# Reading an antibody interface on a transposase

The target, a transposase for an insertion sequence element: MEYKSTRHAKYLCNYHFVWIPKYRRKVLTGEIAEYTKEVLRTIAEELGCEVLALEVMPDHIHLFVNCPPRYAPSYLANYFKGKSARLILKKFPELKKATNGKLWTRSYFVSTSGNISSETIKKYIEEQWVKEGEED

The starting antibody Fv: VH: QVQLQESGPGLVKPSETLSLTCTVSGGSISSYHWSWIRQPPGKGLEWIGYIDYKGSAEYNPSLKSRVTISVDTSKKQFSLKLSSVTAADTAVYYCAREGVLFQDDAFDIWGQGTMVTVSS VL: QSALTQPASVSGSPGQSITISCTGTSSDVVGLAFLSWYQQHPGKAPKFMIYDVSKRPSGVSNRFSGSKSGNTASLTISGLQAEDEADYYCSSVTDSTTLAFGGGTKLTVL

Structure prediction before any mutation:
Amino acid sequence: MEYKSTRHAKYLCNYHFVWIPKYRRKVLTGEIAEYTKEVLRTIAEELGCEVLALEVMPDHIHLFVNCPPRYAPSYLANYFKGKSARLILKKFPELKKATNGKLWTRSYFVSTSGNISSETIKKYIEEQWVKEGEED
Amino acid sequence: QVQLQESGPGLVKPSETLSLTCTVSGGSISSYHWSWIRQPPGKGLEWIGYIDYKGSAEYNPSLKSRVTISVDTSKKQFSLKLSSVTAADTAVYYCAREGVLFQDDAFDIWGQGTMVTVSS
Amino acid sequence: QSALTQPASVSGSPGQSITISCTGTSSDVVGLAFLSWYQQHPGKAPKFMIYDVSKRPSGVSNRFSGSKSGNTASLTISGLQAEDEADYYCSSVTDSTTLAFGGGTKLTVL
Repeated sequence: MEYKSTRHAKYLCNYHFVWIPKYRRKVLTGEIAEYTKEVLRTIAEELGCEVLALEVMPDHIHLFVNCPPRYAPSYLANYFKGKSARLILKKFPELKKATNGKLWTRSYFVSTSGNISSETIKKYIEEQWVKEGEED
Repeated sequence: QVQLQESGPGLVKPSETLSLTCTVSGGSISSYHWSWIRQPPGKGLEWIGYIDYKGSAEYNPSLKSRVTISVDTSKKQFSLKLSSVTAADTAVYYCAREGVLFQDDAFDIWGQGTMVTVSS
Repeated sequence: QSALTQPASVSGSPGQSITISCTGTSSDVVGLAFLSWYQQHPGKAPKFMIYDVSKRPSGVSNRFSGSKSGNTASLTISGLQAEDEADYYCSSVTDSTTLAFGGGTKLTVL
């Protein structure tokens, strides 16, 4: 597929998002992981975004999307995280205890680079773990 | 085709417990949340609470101290008990199904409603 | 007192467009994201009209549309008809586990 005319703007709006469950709980497994994937893909379709890659690991989300240029990355992150949190916590109410009622941490990682190193992702995740511990 | 039908006494004495049952026919109760909603005569709709087929319930904070919602999966029924009723609890009571995914938190199927009067 | 504020009444003439508002108290970006609308004729159960702010269930006329700006959702009815005369309610999540209805809006078709 050629991306040389109308798709140039679409190509320039690629985002890597990474975020984690509250307290970095390893809760995104089994049915919860499968539902999380379904929800995030459905949200992407609603926004007119194309999912380029989606990884749901037990303790983090890695979402790579191409989105319309009208959306700021902070808006996208809040929309994905907020809407998915409501849907997931309502379907799996047992998660409320593990996450103290808030599925995700407040923060997220975003990059416009097409390639993000495993080391960069690991550093982000480890930094959030330390910060969550200090809040307690 | 999924249908909901409310049943129970239409007259309840003050201080007693209002008890209603919603029977689900034509479908599964799994994967859905089931709500009770009420409407006093001439007034607006008020959400009471919901339950899922596993028995996990959430209630309107204003009613939480007096409300219990329960489910009987073998009979495909969910029930409402509202204790210590007063005249203010006189209303049409509806049961409703919440949808799935983006229809979650929306009431896609309603029963016809049943009038409950609280009077001496 | 409702957490979702609707006008008590609105009116319009056949063929016109009218809008019914539903205002929440939340200021976050995703507030009212699960907002739904219901139509209720006298003596009948509410009818499911709009979900997730702007989506129509199967069988609902495209004369009904939903939108949101900030913490205010709107139901717009175009090509107003006599049968649209009814009460209209919004419903949304107001806290993490609490659902609420707006106070309702009586639509009169003149």

The site is a helical surface of the target. It includes Y35, E38, T42 and E46, along with a basic stretch carrying K83, R86, K90 and K96, with the hydrophobic L87 among them. Antibody residues take the prefix H: or L: for the heavy or light chain, and target residues take none. Numbering runs sequentially along each chain and follows no antibody scheme.

Every structure and binding outcome here comes from computational prediction, not measurement. Each variant is built on the running best and compared with it, beginning with the starting design.

## Around R86 and K90

H:D52 only grazes P93, and L:S96 has no lasting contact with the target. What does H:D52N/L:S96G do?

Prediction: Modelled affinity is about unchanged, and the starting design stays. H:N52 still grazes P93, while L:G96 makes a backbone hydrogen bond to R86. A new hydrogen bond need not bring a net gain.

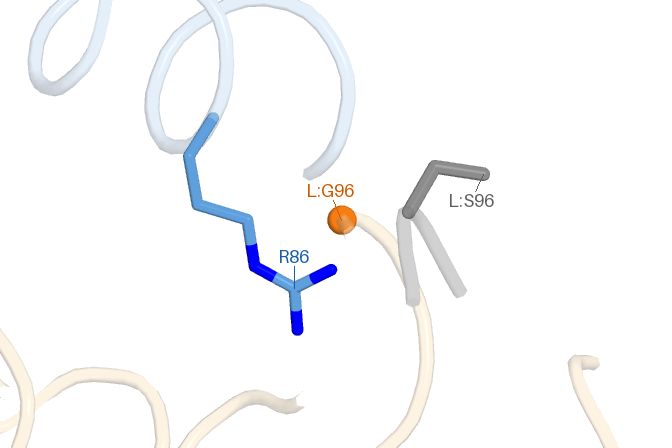
L:S96G is shown beside target R86, with the old side chain in gray, the new residue in orange and the target in blue. Dashes in these pictures mark polar contacts in a single prediction; the text follows the consensus of the predictions, so the two can differ.

H:D105, in CDR-H3, forms salt bridges with R86 and K90. How does the neutral amide of H:D105Q compare?

Prediction: The variant is predicted to bind far more weakly, and the model cannot place it reliably. The likely reason is that glutamine can accept hydrogen bonds but cannot offset the positive charge gathered here.

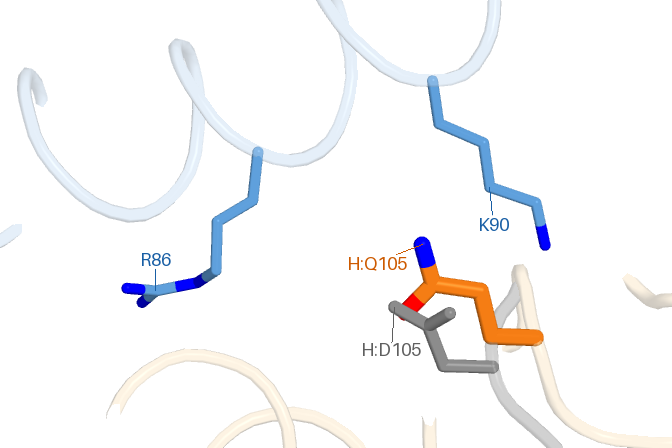
H:D105Q is shown with target R86 and K90.

## CDR-H3 and the E46 region

H:F102 lies against T42, I43, E46, K83 and L87, while L:K55 in CDR-L2 forms a salt bridge with E46. What follows from H:F102L/L:K55Q?

Prediction: Predicted affinity rises sharply, and this becomes the running best. H:L102 rests on T42 and E46, and L:Q55 has no steady partner. Elsewhere, L:A33 meets K83 and L:V29 leaves Y75. Leucine may fit the helical surface more easily than a rigid ring, though this pair alone cannot tell us which replacement matters.

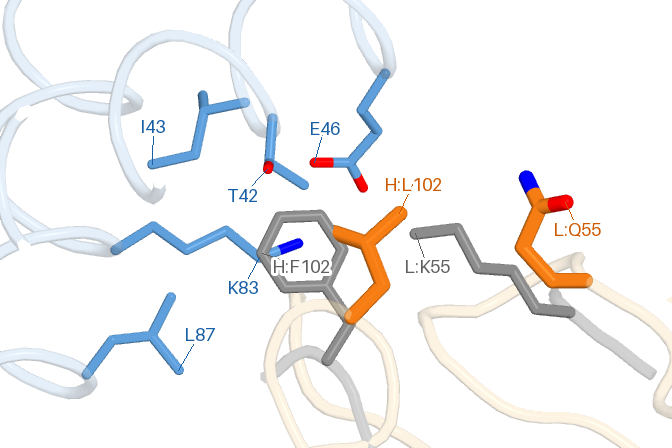
H:F102L/L:K55Q is shown among target T42, I43, E46, K83 and L87.

H:D105 still pairs with R86 and K90. What if H:D105W puts a large aromatic group there?

Prediction: This variant is predicted to bind worse, so aspartate stays. Tryptophan lies against K90 without the salt bridges, H:L102 loses E46, and L:A33 loses K83. Contact with the lysine's carbon chain probably makes up for only part of the lost charge pairing.

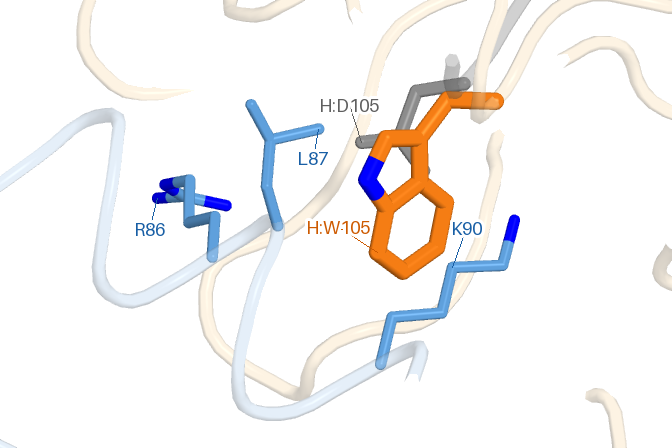
H:D105W is shown with target R86, L87 and K90.

## CDR-L3 beside R86

L:T97 makes a backbone hydrogen bond to R86. Does changing its side chain with L:T97D matter?

Prediction: The predicted effect is positive, and L:T97D joins H:F102L/L:K55Q in the running best. The backbone bond persists, and L:V29 regains Y75. No new salt bridge appears, so the benefit may come from longer-range attraction to this basic region.

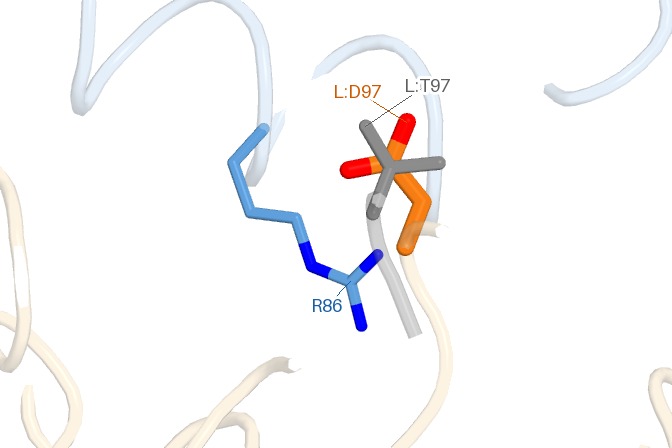
L:T97D is shown next to target R86.

## Along the basic stretch

H:Y50 in CDR-H2 leans on K90, and L:F34 in CDR-L1 covers K83, R86 and L87. How does H:Y50L/L:F34N fare?

Prediction: It is far less likely to bind, by the model, and no dependable structure emerges. Lost hydrophobic contact is a plausible cause, but both rings go at once, so their roles cannot be separated here.

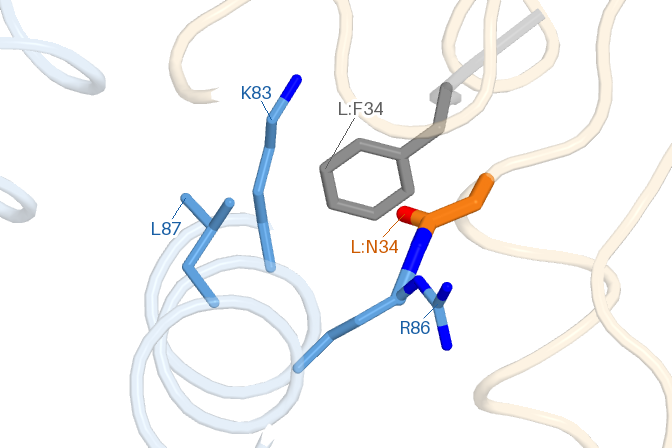
L:F34N is shown with target K83, R86 and L87.

What happens when H:Y50S alone exchanges the ring against K90 for a small polar group?

Prediction: Predicted affinity falls steeply. Serine keeps no hold on the target, and H:L101 loses its contact with V39, although H:E58 gains a salt bridge to R86. Serine is probably too small to support the long side chain of K90.

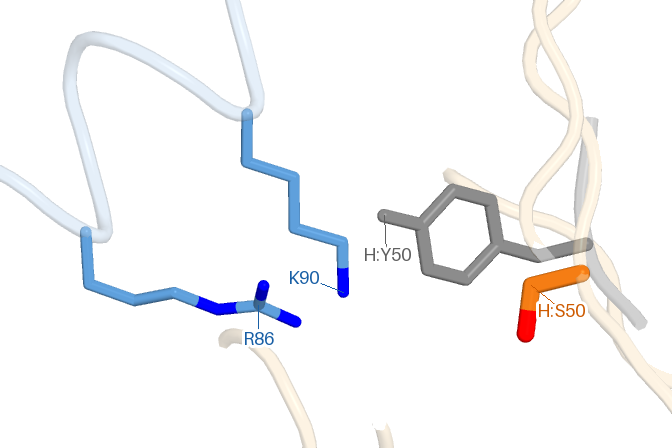
H:Y50S is shown with target R86 and K90.

L:F34 touches the positively charged K83 and R86 as well as L87. What does the acid introduced by L:F34E do?

Prediction: The design is predicted to bind much worse, with no trustworthy bound arrangement. Lysine and arginine have long nonpolar stems, and together with L87 these likely form a surface that suits a ring better than a carboxylate.

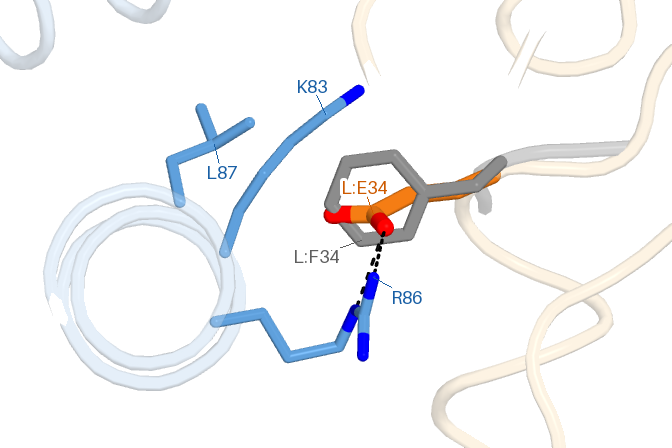
L:F34E is shown against target K83, R86 and L87.

In CDR-H2, H:Y50 contacts K90 and H:E58 forms a salt bridge with K96. What should we expect of H:Y50Q/H:E58W?

Prediction: The predicted effect is strongly negative. Glutamine only brushes K90, and tryptophan settles on P93. L:D97 trades its backbone bond to R86 for a salt bridge with K96, while L:V29 leaves Y75 and N78. The disturbance seems to spread into the light chain, and it cannot be assigned to either replacement alone.

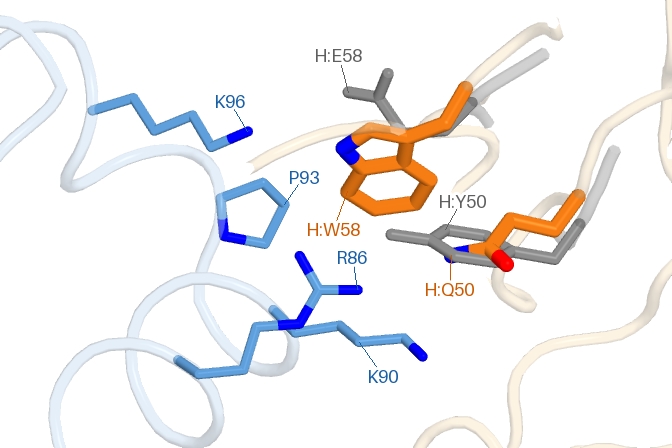
H:Y50Q/H:E58W is shown with target R86, K90, P93 and K96.

Take the same partners of K90 and K96 and make both leucine. Where does H:Y50L/H:E58L land?

Prediction: It is predicted to bind about as well as the running best, and is not carried forward. H:L50 skims K90, H:L58 has no steady contact, and H:D105 now also nestles against K90. Neither the tyrosine nor the K96 salt bridge is therefore indispensable in the model. Leucine may preserve useful nonpolar bulk at H:50, or the replacements may offset each other. This also casts suspicion on L:F34N in the earlier pair.

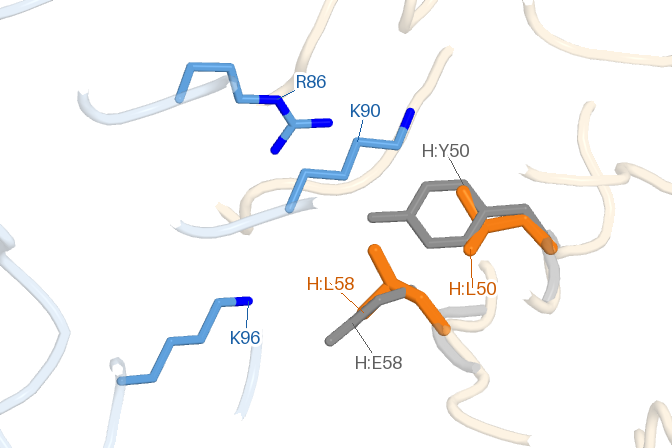
H:Y50L/H:E58L is shown with target R86, K90 and K96.

L:F34 spans K83, R86 and L87, while L:D97 has its backbone bond to R86. What comes of L:F34P/L:D97W?

Prediction: Computed affinity falls a long way. Tryptophan reaches R86, L89 and K96, but proline has no lasting contact. L:V29 loses Y75 and N78, and L:V30 loses Y79. Proline may distort CDR-L1 in addition to removing the ring, although tryptophan could share the blame.

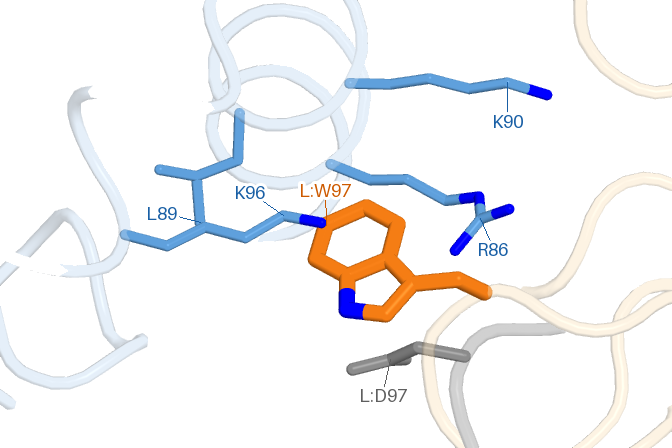
L:D97W is shown with target R86, L89, K90 and K96.

H:Y50 flanks K90, and H:D104 lies against L87 and K90 while pairing with the lysine's charge. What does H:Y50F/H:D104S change?

Prediction: The variant is predicted to bind far more weakly, and its position on the target is uncertain. Since phenylalanine keeps the ring, the loss of size and charge at H:104 is the likelier cause, but neither replacement is tested alone.

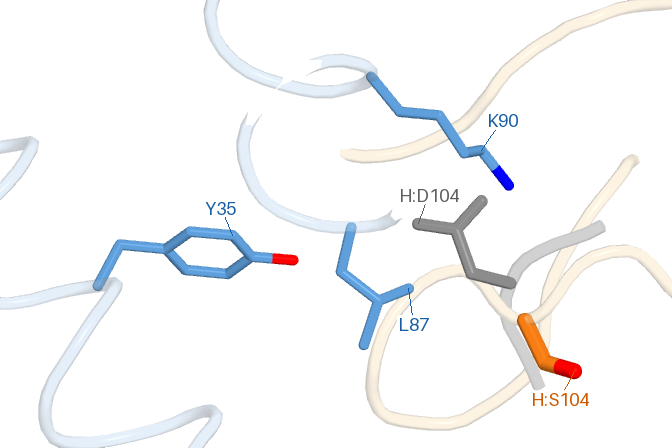
H:D104S is shown with target Y35, L87 and K90.

## The E46 and P93 flanks

H:L102 sits on T42 and E46. What if H:L102F restores the original ring, with L:Q55 and L:D97 still in place?

Prediction: The predicted effect is large and negative. Phenylalanine touches the same residues, so the contacts do not explain it, and a poorer fit in shape is only a guess. This variant does isolate the position, showing that the model prefers leucine in this background.

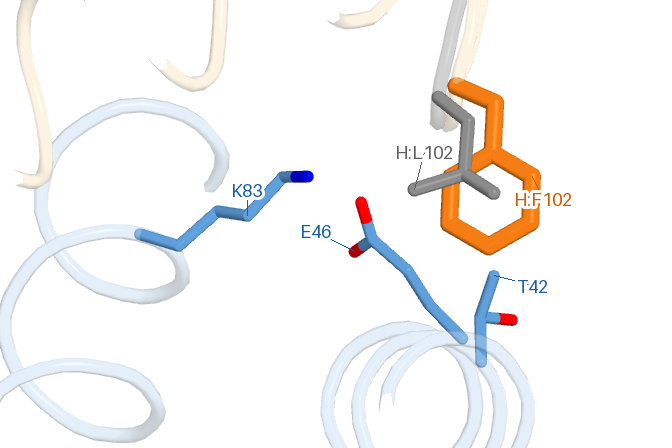
H:L102F is shown with target T42, E46 and K83.

H:S56 in CDR-H2 makes only glancing contact with P93. How does the interface respond to H:S56K?

Prediction: By the model, binding becomes much less likely, and no convincing complex forms. A long, positive side chain may crowd P93 or be repelled by the target's nearby lysines.

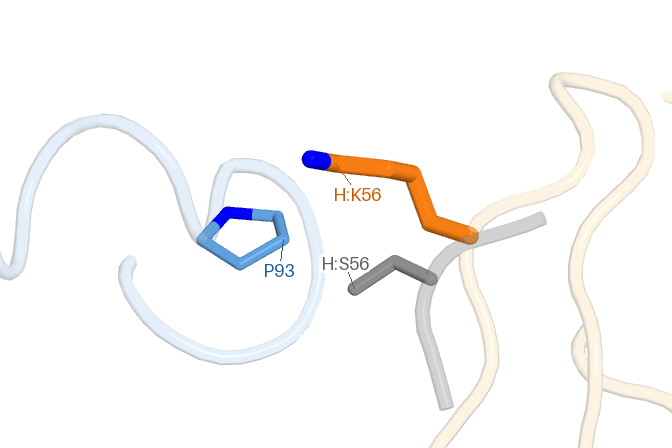
H:S56K is shown beside target P93.

H:S31 in CDR-H1 just reaches K91. L:D52 forms a salt bridge with K83 but sits near the like charge of E46. What is the balance for H:S31D/L:D52Y?

Prediction: Predicted affinity falls greatly. H:D31 forms a salt bridge with K91, and L:Y52 lies against E46 and K83, hydrogen bonding to the latter. These attractive-looking contacts do not account for the result. H:L102 loses E46, however, so crowding there or the missing K83 salt bridge may outweigh them.

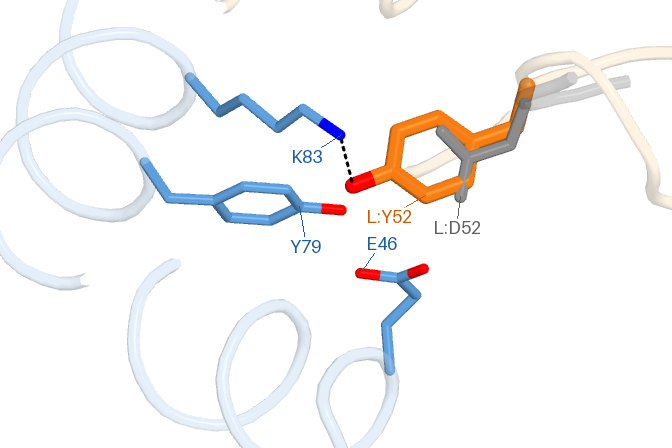
L:D52Y is shown with target E46, Y79 and K83.

## CDR-H3 and the light-chain loops

H:D104 touches L87 and pairs with K90, while L:A33 contacts K83. What happens with the more hydrophobic H:D104L/L:A33I?

Prediction: Modelled affinity holds roughly level, and the running best stays. H:L104 lies across R86, L87 and K90, and L:I33 meets R86. L:V30 gains N78, while H:L101 loses V39 and L:V29 loses Y75. Nonpolar contact may compensate for the salt bridge, something serine at H:104 could hardly offer.

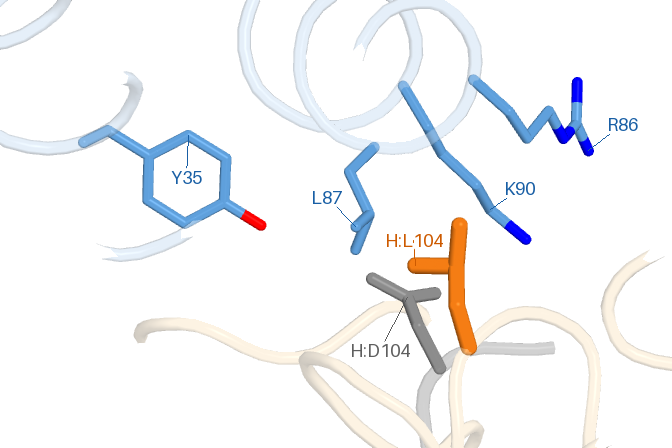
H:D104L is shown with target Y35, R86, L87 and K90.

H:L102 contacts T42 and E46, and L:D97 makes a backbone bond to R86. How does H:L102F/L:D97V compare?

Prediction: It is predicted to bind far worse. Phenylalanine keeps only T42, valine has no steady partner, and L:A33 loses K83. H:L102F is already costly alone, so valine's contribution is unclear.

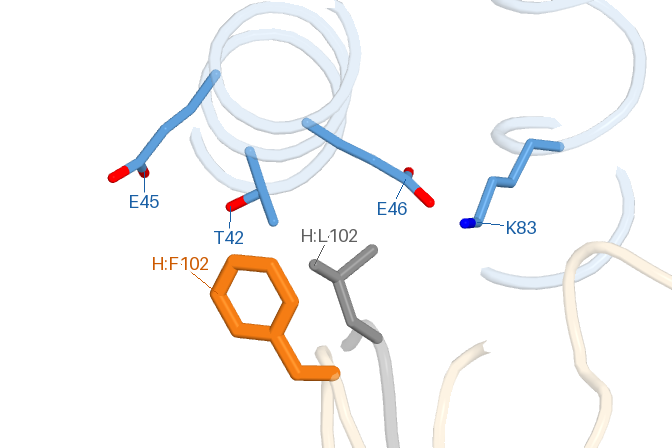
H:L102F is shown with target T42, E45, E46 and K83.

## The whole interface

The best design overall carries H:F102L/L:K55Q/L:T97D and is predicted to bind far more tightly than the start.

Its sequence: VH: QVQLQESGPGLVKPSETLSLTCTVSGGSISSYHWSWIRQPPGKGLEWIGYIDYKGSAEYNPSLKSRVTISVDTSKKQFSLKLSSVTAADTAVYYCAREGVLLQDDAFDIWGQGTMVTVSS VL: QSALTQPASVSGSPGQSITISCTGTSSDVVGLAFLSWYQQHPGKAPKFMIYDVSQRPSGVSNRFSGSKSGNTASLTISGLQAEDEADYYCSSVTDSDTLAFGGGTKLTVL

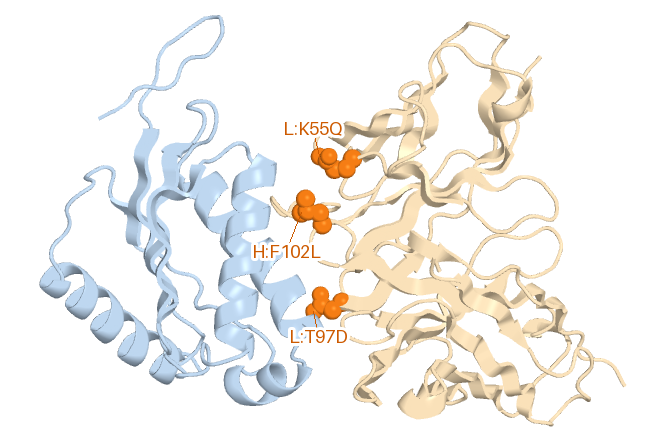
The final complex is shown with the target in pale blue, the antibody in pale orange and the side chains that differ from the start as orange spheres.

What, then, does this target want? The predictions favor meeting its basic stretch with both negative charge and nonpolar bulk. H:D105 pairs with R86 and K90, and aspartate is preferred to threonine at L:97. The ring of L:F34 covers K83, R86 and L87, while H:Y50 supports K90. Leucine is tolerated at H:50 or H:104, though each case is seen only alongside another replacement. Against T42 and E46, leucine is strongly preferred to phenylalanine at H:102.

Other modelled contacts are never varied, so their importance is untested. H:H33 and H:E98 hold K90, H:L101 covers Y35, E38 and V39, and L:V29 and L:V30 reach the stretch from Y75 to G82.

The predictions argue against removing the charge at H:105, shrinking H:50 to serine, adding lysine at H:56 or giving up the ring at L:34, even for an acid. They favor acids that meet the charged tips of the target's lysines and arginine, with well-fitted nonpolar side chains along their stems.